User: What surface does this nanobody cover on its target, a 4Fe-4S ferredoxin from Chlorobaculum?

Target: MNDKNQRRKRRLTVPRAEIAWYPVIDAELCNSCLSCYNYCPKDVFASAKAEEGLRRRPKMEVANPYRCIVLCSACEQECAAGAISFPSPEEFEQFVEYLD

Starting nanobody: QVQLVESGGGSVQAGGSLRLSCAASGYDDDDYDVAWFRQAPGKGDERVAVIDIGDGTINYADSVKGRFTISQDNAKNTVYLQMNSLKPEDTALYYCASWDDYDYYYPKYNWGQGTQVTVSS

Predicted structure:
């Protein structure tokens, strides 16, 4: 049952910085459209700074990887260029414990 | 059920100000985010501001930095967008959205209905 009124509390079984769950951006595929930045409220993404005079558009970067929510991969579908990937979730379920 | 109700839209002249409100219900803790988006005619959605209700972290789009301020009233579960120095290009349907991570595999925004802001030159 996918009911928004049934919110499940959870905790991480180790400190967040010990869990390598975050997006990876393929800079060759990224077209700098900002969809991931606009979607994710957790400040995971930032534009690389453009230097004045450079002819290339800045690429998106994962500025704050540990602000990404463990097991969340929703931004992958927001990236039309297919530039975002995540690790296999099965190996990370051990780090999440549900409290209800 | 999560519900969001916007208010405060209207018409102003360029240089004017408006304050939008977003009242959230259905949350029993502060583990969510609220964002303001806008959609101008013929353009895609733009996230103009976001606040993490729990830790107070705020981000703005470059297009509104220094002119718009997002804030929260913890006692009323209400988020505000103070819009100053308004320009005709700020004309849009403004709507708030909330984002929570309790459905980690399928997180999504909960959307309000929107309030129209029109800035005349």
């Amino acid at each position: 049952m996918n009911d928004k009124n049934q919110r499940r509390k959870r905790r991480l079984t180790v400190p967040r910085a010990e869990i390598a769950w975050y997006p990876v951006i393929d800079a060759e595929l990224c077209n700098s459209c900002l969809s991931c930045y606009n979607y994710c409220p957790k400040d995971v993404f930032a534009s690389a700074k453009a230097e004045e005079g450079l002819r290339r558009r800045p690429k998106m970067e994962v500025a704050n990887p540990y602000r990404c929510i463990v097991l969340c991969s929703a931004c992958e579908q927001e990236c039309a260029a297919g530039a975002i990937s995540f690790p296999s979730p099965e190996e990370f379920e051990q780090f999440v414990e549900y409290l209800d | 059920q999560v519900q969001l109700v916007e208010s405060g839209g209207g018409s102003v002249q360029a240089g004017g100000s408006l304050r939008l409100s977003c009242a959230a219900s259905g949350y029993d803790d502060d583990d969510y985010d609220v964002a303001w988006f806008r959609q101008a005619p013929g353009k895609g959605d733009e996230r103009v501001a976001v606040i993490d209700i729990g830790d107070g972290t705020i981000n703005y789009a470059d297009s509104v930095k220094g002119r718009f301020t997002i804030s929260q009233d913890n006692a009323k579960n209400t988020v505000y967008l103070q819009m100053n120095s308004l320009k005709p290009e700020d004309t849009a349907l403004y709507y708030c959205a909330s984002w929570d991570d309790y459905d980690y595999y399928y997180p999504k925004y909960n959307w309000g209905q929107g309030t129209q802001v029109t800035v005349s030159s």

Model: It covers the target's basic N-terminal stretch around Arg7 and Arg10, the segment from Tyr37 to Lys42, and a patch running from Ile69 to Ala74, and it reaches Glu93 and Tyr98. CDR3 supplies much of the contact. Nanobody numbering is sequential along the chain, not an antibody scheme. All structures and binding effects here are computed, not measured in a laboratory.

User: In CDR3, the binder's Tyr105 hydrogen-bonds to the target's Glu93. Does Y105R weaken the interaction?

Model: No, the interaction is predicted to tighten. Arg105 gives up that bond and packs against the target's Leu71 and Pro89, while the binder's Asp100 leaves Arg7. Arginine's long aliphatic stem probably suits this nonpolar patch. The mutant becomes the parent, the design that later substitutions build on and are compared with.

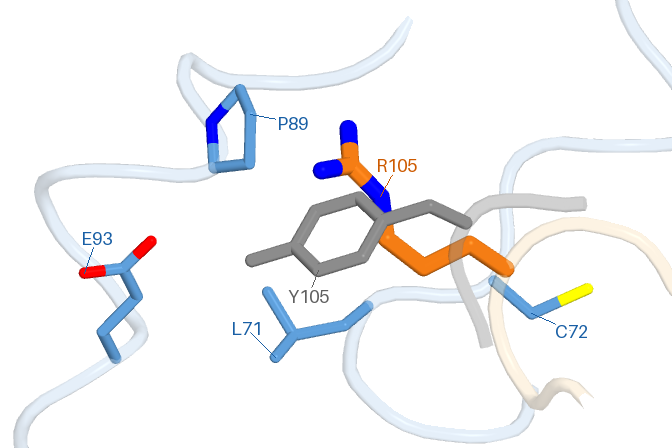
Y105R, with the old side chain in gray, the new one in orange, and the target's Leu71, Cys72, Pro89 and Glu93 in blue. Throughout, dashed lines are the polar contacts of just the one model drawn; some don't hold up in repeat predictions, and the text doesn't count them.

User: The parent's Trp99, also in CDR3, rests on the target's Tyr39, Cys40 and Pro41. True or false: W99V makes it a weaker binder.

Model: True, it is predicted to become much weaker, and no reliable bound arrangement emerges. Valine is probably too small to cover the surface that the broad indole ring does. Trp99 stays.

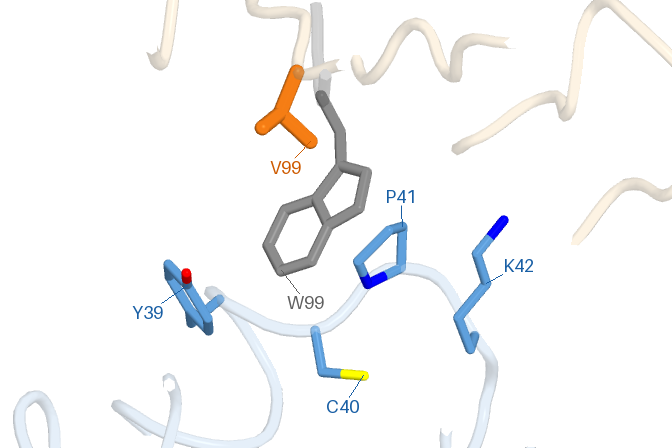
W99V, laid onto the parent's pose, with the target's Tyr39, Cys40, Pro41 and Lys42.

User: Tyr109 in CDR3 packs on the target's Tyr39 and hydrogen-bonds to its backbone. Is the binder improved by Y109F?

Model: It appears not; predicted binding worsens sharply, and the mutant's placement on the target is uncertain. Phenylalanine keeps the ring but lacks the hydroxyl, which suggests that the hydrogen bond matters. The parent stands.

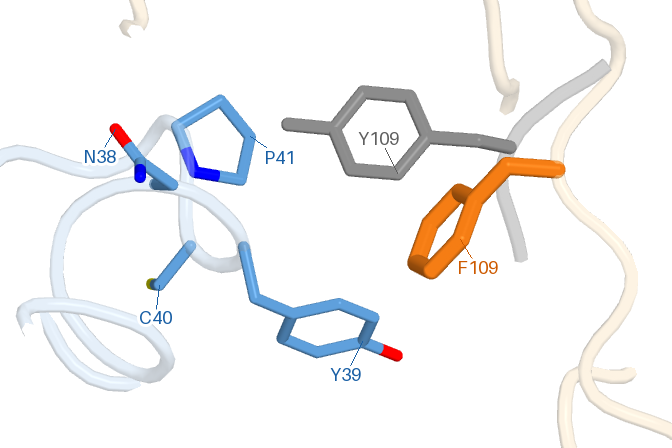
Y109F, superposed on the parent's pose, with the target's Asn38, Tyr39, Cys40 and Pro41.

User: Would ordering Y109W, at that same contact with Tyr39, give me a better binder than I have now?

Model: Yes, a better one in the predictions. Trp109 keeps both interactions with Tyr39 and also reaches the target's Pro41, although the binder's Asp52 loses its salt bridge to Lys42. The indole likely succeeds by combining a hydrogen-bond donor with a wider packing face. This mutant is the new parent.

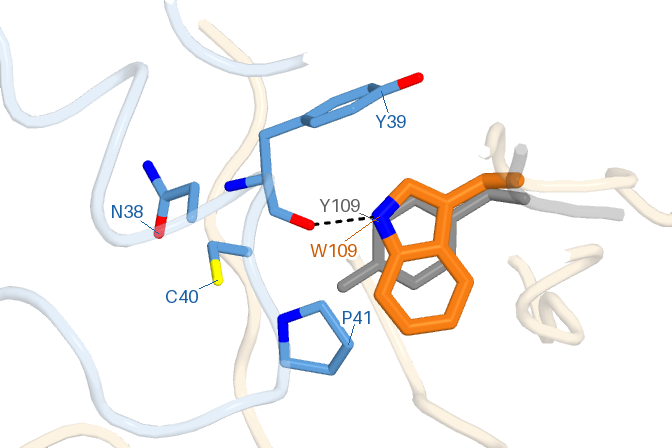
Y109W beside the target's Asn38, Tyr39, Cys40 and Pro41.

User: The parent's Asp101, in CDR3, forms a salt bridge with the target's Arg7. Does D101P strengthen or weaken the complex?

Model: It weakens the modelled complex. Pro101 only grazes the target's Ile69. New salt bridges, from the binder's Asp29 to Lys9 and Asp100 to Arg7, apparently fail to compensate. Proline removes a negative charge beside a basic stretch and restricts the backbone, and either could be the cost. Asp101 stays.

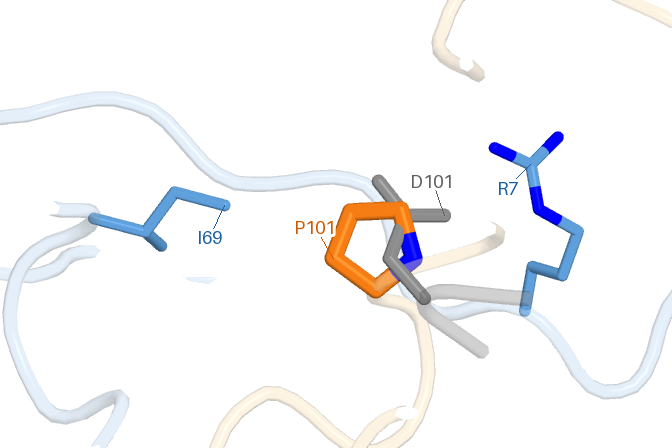
D101P with the target's Arg7 and Ile69.

User: Tyr106 in CDR3 lies against the target's helical Gln77. Does Y106F weaken the interaction?

Model: No, the predicted interaction is essentially unaffected. Phe106 packs on Gln77 too, so the hydroxyl seems dispensable here. The binder's Tyr102 loses contact with Asn5 at no evident cost. The parent is kept.

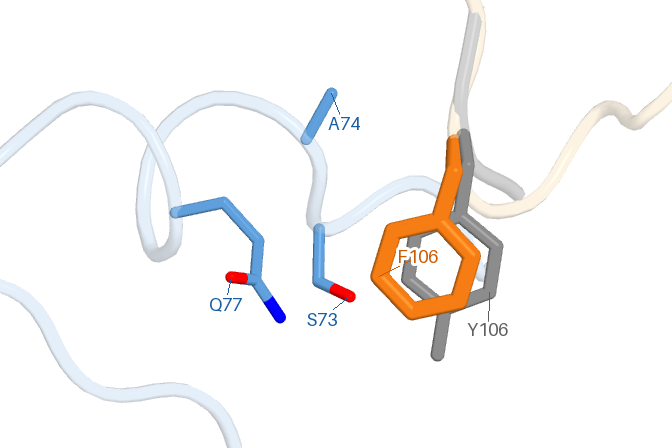
Y106F near the target's Ser73, Ala74 and Gln77.

User: Tyr104 in CDR3 packs on the target's Arg10, Leu71 and Tyr98, and hydrogen-bonds to Tyr98. True or false: Y104I makes it a weaker binder.

Model: False, it is predicted to become stronger. Ile104 packs on Arg10, Leu71 and Val96, giving up Tyr98. The binder's Tyr102 leaves Asn5, but Asp101 gains a salt bridge and a backbone hydrogen bond with Arg10, and Arg105 bonds to the backbone of Leu71. A less bulky side chain may let the loop settle more snugly. This becomes the parent, now carrying Y105R, Y109W and Y104I.

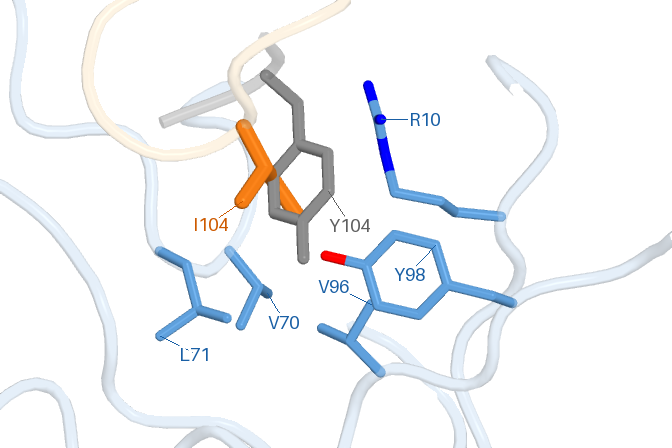
Y104I among the target's Arg10, Val70, Leu71, Val96 and Tyr98.

User: Lys108 in CDR3 only brushes the target's Tyr39. Is the binder improved by K108G?

Model: It appears not; computed binding is far worse. Gly108 still brushes Tyr39, but the nanobody shifts on the target. Its Arg105 loses hold of Leu71, and Ile104 trades Val96 for Cys72, while the Asp52 bridge to Lys42 returns. Glycine probably loosens the loop, so a residue with little direct contact may still hold its neighbours in place. Lys108 stays.

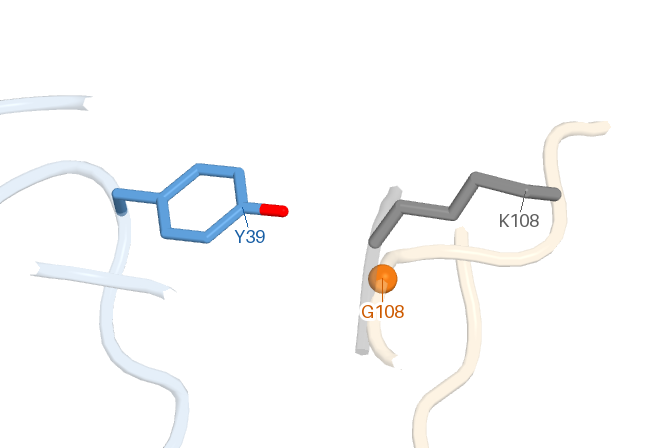
K108G next to the target's Tyr39.

User: The parent's Ile104 sits against the target's Arg10, Leu71 and Val96. Would ordering I104E give me a better binder?

Model: No, an equivalent one is expected. Glu104 forms a salt bridge with Arg10, and both packs on and hydrogen-bonds to Tyr98. Meanwhile the binder's Asp101 loses its bonds to Arg10. One acid seems to replace another, with no net gain, and the parent keeps isoleucine.

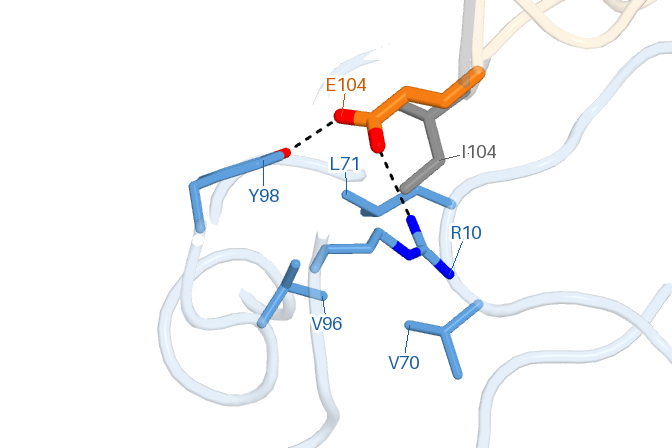
I104E with the target's Arg10, Val70, Leu71, Val96 and Tyr98.

User: Over in CDR1, Asp30 makes glancing contact with the target's Lys9. Does D30S strengthen or weaken the complex?

Model: It does neither in the predictions. Ser30 rests on the target's Arg7, and the binder's Tyr102 regains Asn5. The aspartate had no steady salt bridge to lose, which may explain the indifference. The parent is unchanged.

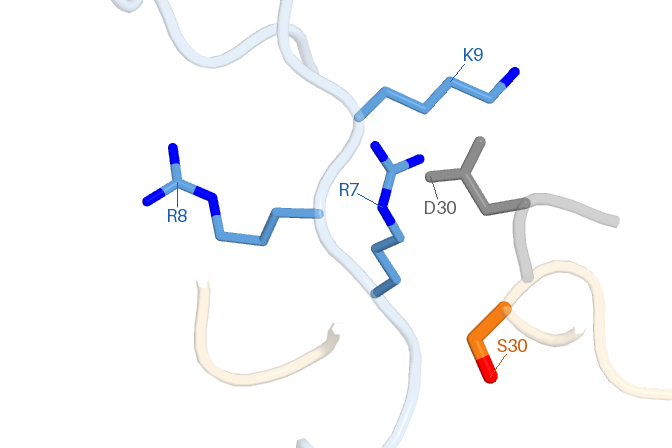
D30S beside the target's Arg7, Arg8 and Lys9.

User: Tyr102 in CDR3 leans on the target's Arg8. Does Y102D weaken the interaction?

Model: No, modelled binding is about the same. Asp102 only skims Arg7, Arg8 and Arg10, without pairing firmly with any. General attraction to this basic stretch may offset the lost packing, or the ring may have contributed little. Tyr102 is retained.

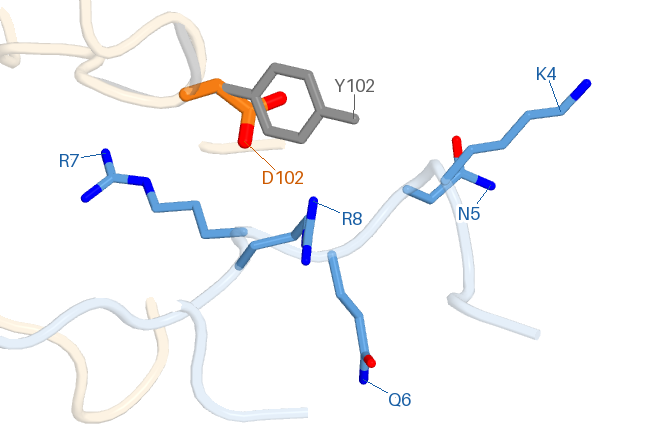
Y102D along the target's Lys4, Asn5, Gln6, Arg7 and Arg8.

User: Asp28 in CDR1 hardly reaches the target's Gln6. True or false: D28S makes it a weaker binder.

Model: False; its predicted binding barely shifts. Ser28 has no lasting contact with the target, consistent with a position on the fringe of the interface. The substitution is not carried forward.

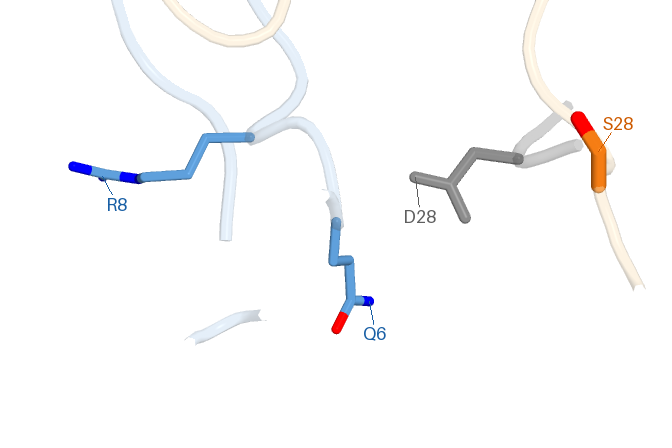
D28S with the target's Gln6 and Arg8.

User: Back to the binder's Ile104, on Arg10, Leu71 and Val96. Is the binder improved by I104L?

Model: It appears not; nothing much changes in the prediction. Leu104 packs on the same residues, so the site seems insensitive to where the side chain branches. Isoleucine, leucine and glutamate all fare alike, and all are smaller than the original tyrosine. Ile104 stays.

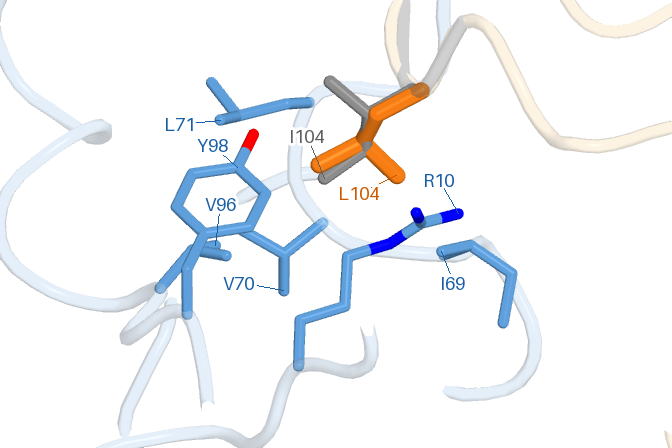
I104L among the target's Arg10, Ile69, Val70, Leu71, Val96 and Tyr98.

User: And the binder's Lys108, with its faint touch on Tyr39? Would ordering K108R give me a better binder?

Model: No, the predictions give an equivalent binder. Arg108 touches Tyr39 just as lightly. Unlike glycine, it keeps a long, positively charged side chain and similar backbone preferences, which probably preserves the loop's shape. The parent keeps lysine.

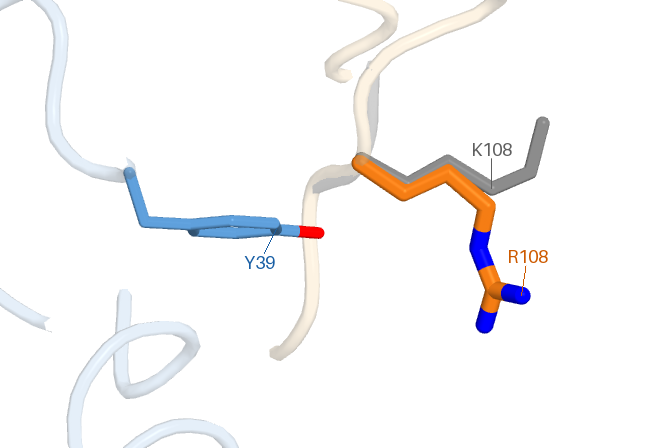
K108R beside the target's Tyr39.

User: Asp31 in CDR1 has no persistent target contact in the parent. Does D31Y strengthen or weaken the complex?

Model: Neither, as modelled. Tyr31 finds no stable partner either, though the binder's Asp28 now packs on Asn5. An aromatic ring presumably offers little without a surface to rest on. The parent stands.

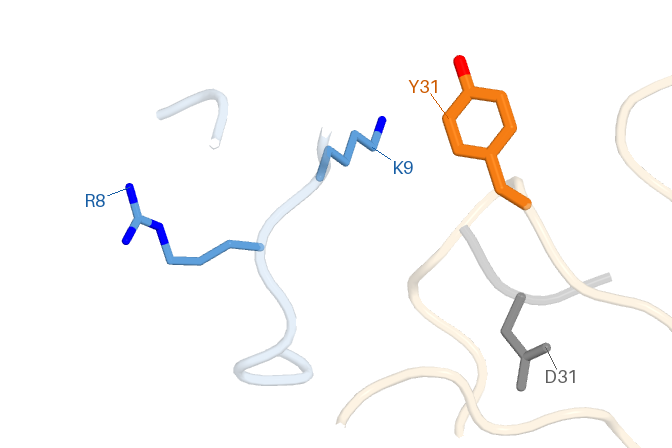
D31Y near the target's Arg8 and Lys9.

User: In CDR2, Asn59 just grazes the target's Asp43. Does N59K weaken the interaction?

Model: No, it is predicted to be essentially unaffected. Lys59 packs on Asp43 and forms a salt bridge with it, yet brings no clear benefit. A charge pair at the interface's edge may barely repay the cost of shedding water. Asn59 stays.

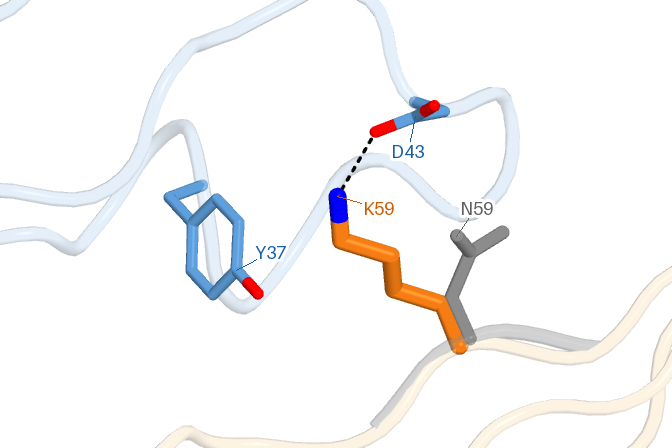
N59K with the target's Tyr37 and Asp43.

User: The parent's Trp109 packs on the target's Tyr39 and Pro41 and bonds to the Tyr39 backbone. True or false: W109Y makes it a weaker binder.

Model: True, far weaker in the predictions. Tyr109 keeps both interactions with Tyr39 but loses Pro41. The binder's Trp99 swaps its packing on Tyr39 for a hydrogen bond and contacts Lys42, as Asp52 does again. Further along, Ile104 loses Val96 and Arg105 loses its bond to the Leu71 backbone. The larger ring therefore seems to help seat the whole loop. Trp109 stays.

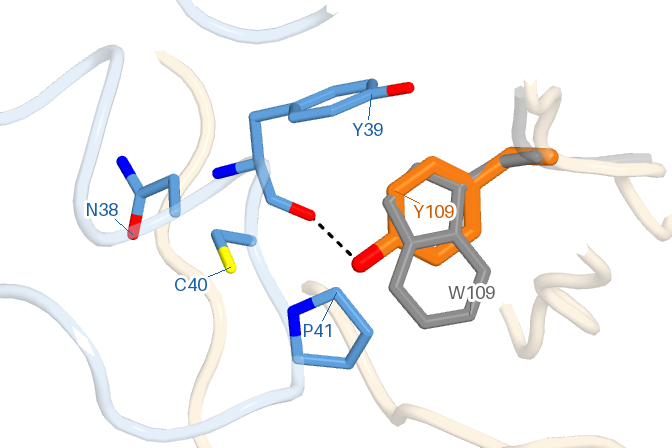
W109Y with the target's Asn38, Tyr39, Cys40 and Pro41.

User: Which design comes out best overall?

Model: The parent carrying Y104I, Y105R and Y109W. It is predicted to bind far better than the starting nanobody, with a confidently modelled interface.

Final nanobody: QVQLVESGGGSVQAGGSLRLSCAASGYDDDDYDVAWFRQAPGKGDERVAVIDIGDGTINYADSVKGRFTISQDNAKNTVYLQMNSLKPEDTALYYCASWDDYDIRYPKWNWGQGTQVTVSS

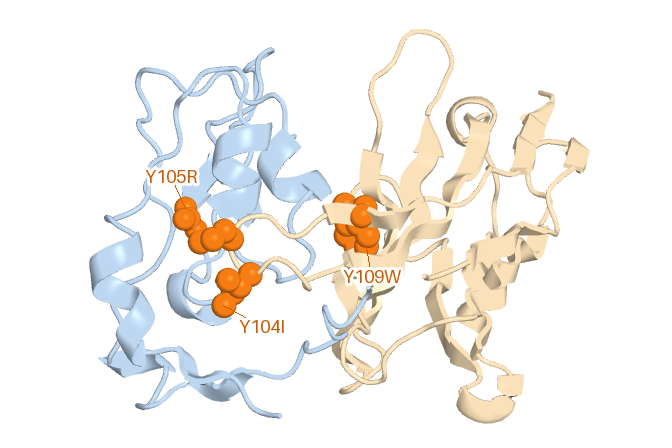
The final complex, with the target in pale blue, the binder in pale orange, and the side chains that differ from the start as orange spheres.

User: So what does this target want from a binder?

Model: The predictions favor large aromatics over the target's Tyr39 and Pro41: tryptophan at binder position 99, and tryptophan at 109, where it also bonds to the Tyr39 backbone. Around the target's Leu71, they favor a medium-sized side chain at 104 and arginine at 105, which in the final model also contacts Pro89 and hydrogen-bonds to Ser73. An acid at 101 suits the target's basic stretch, ending up paired with Arg10, and lysine or arginine serves at 108.

The binder's Asp33 pairs with Lys42, its framework Arg47 bonds to the backbone of Tyr37 and Cys40, and its Pro107 bonds to Tyr39, though no mutant tests these. The substitutions at 28, 30, 31, 59, 102 and 106 make little predicted difference.

The predictions argue against shrinking Trp99 or Trp109, removing the hydrogen-bond donor at 109, and placing proline at 101 or glycine at 108.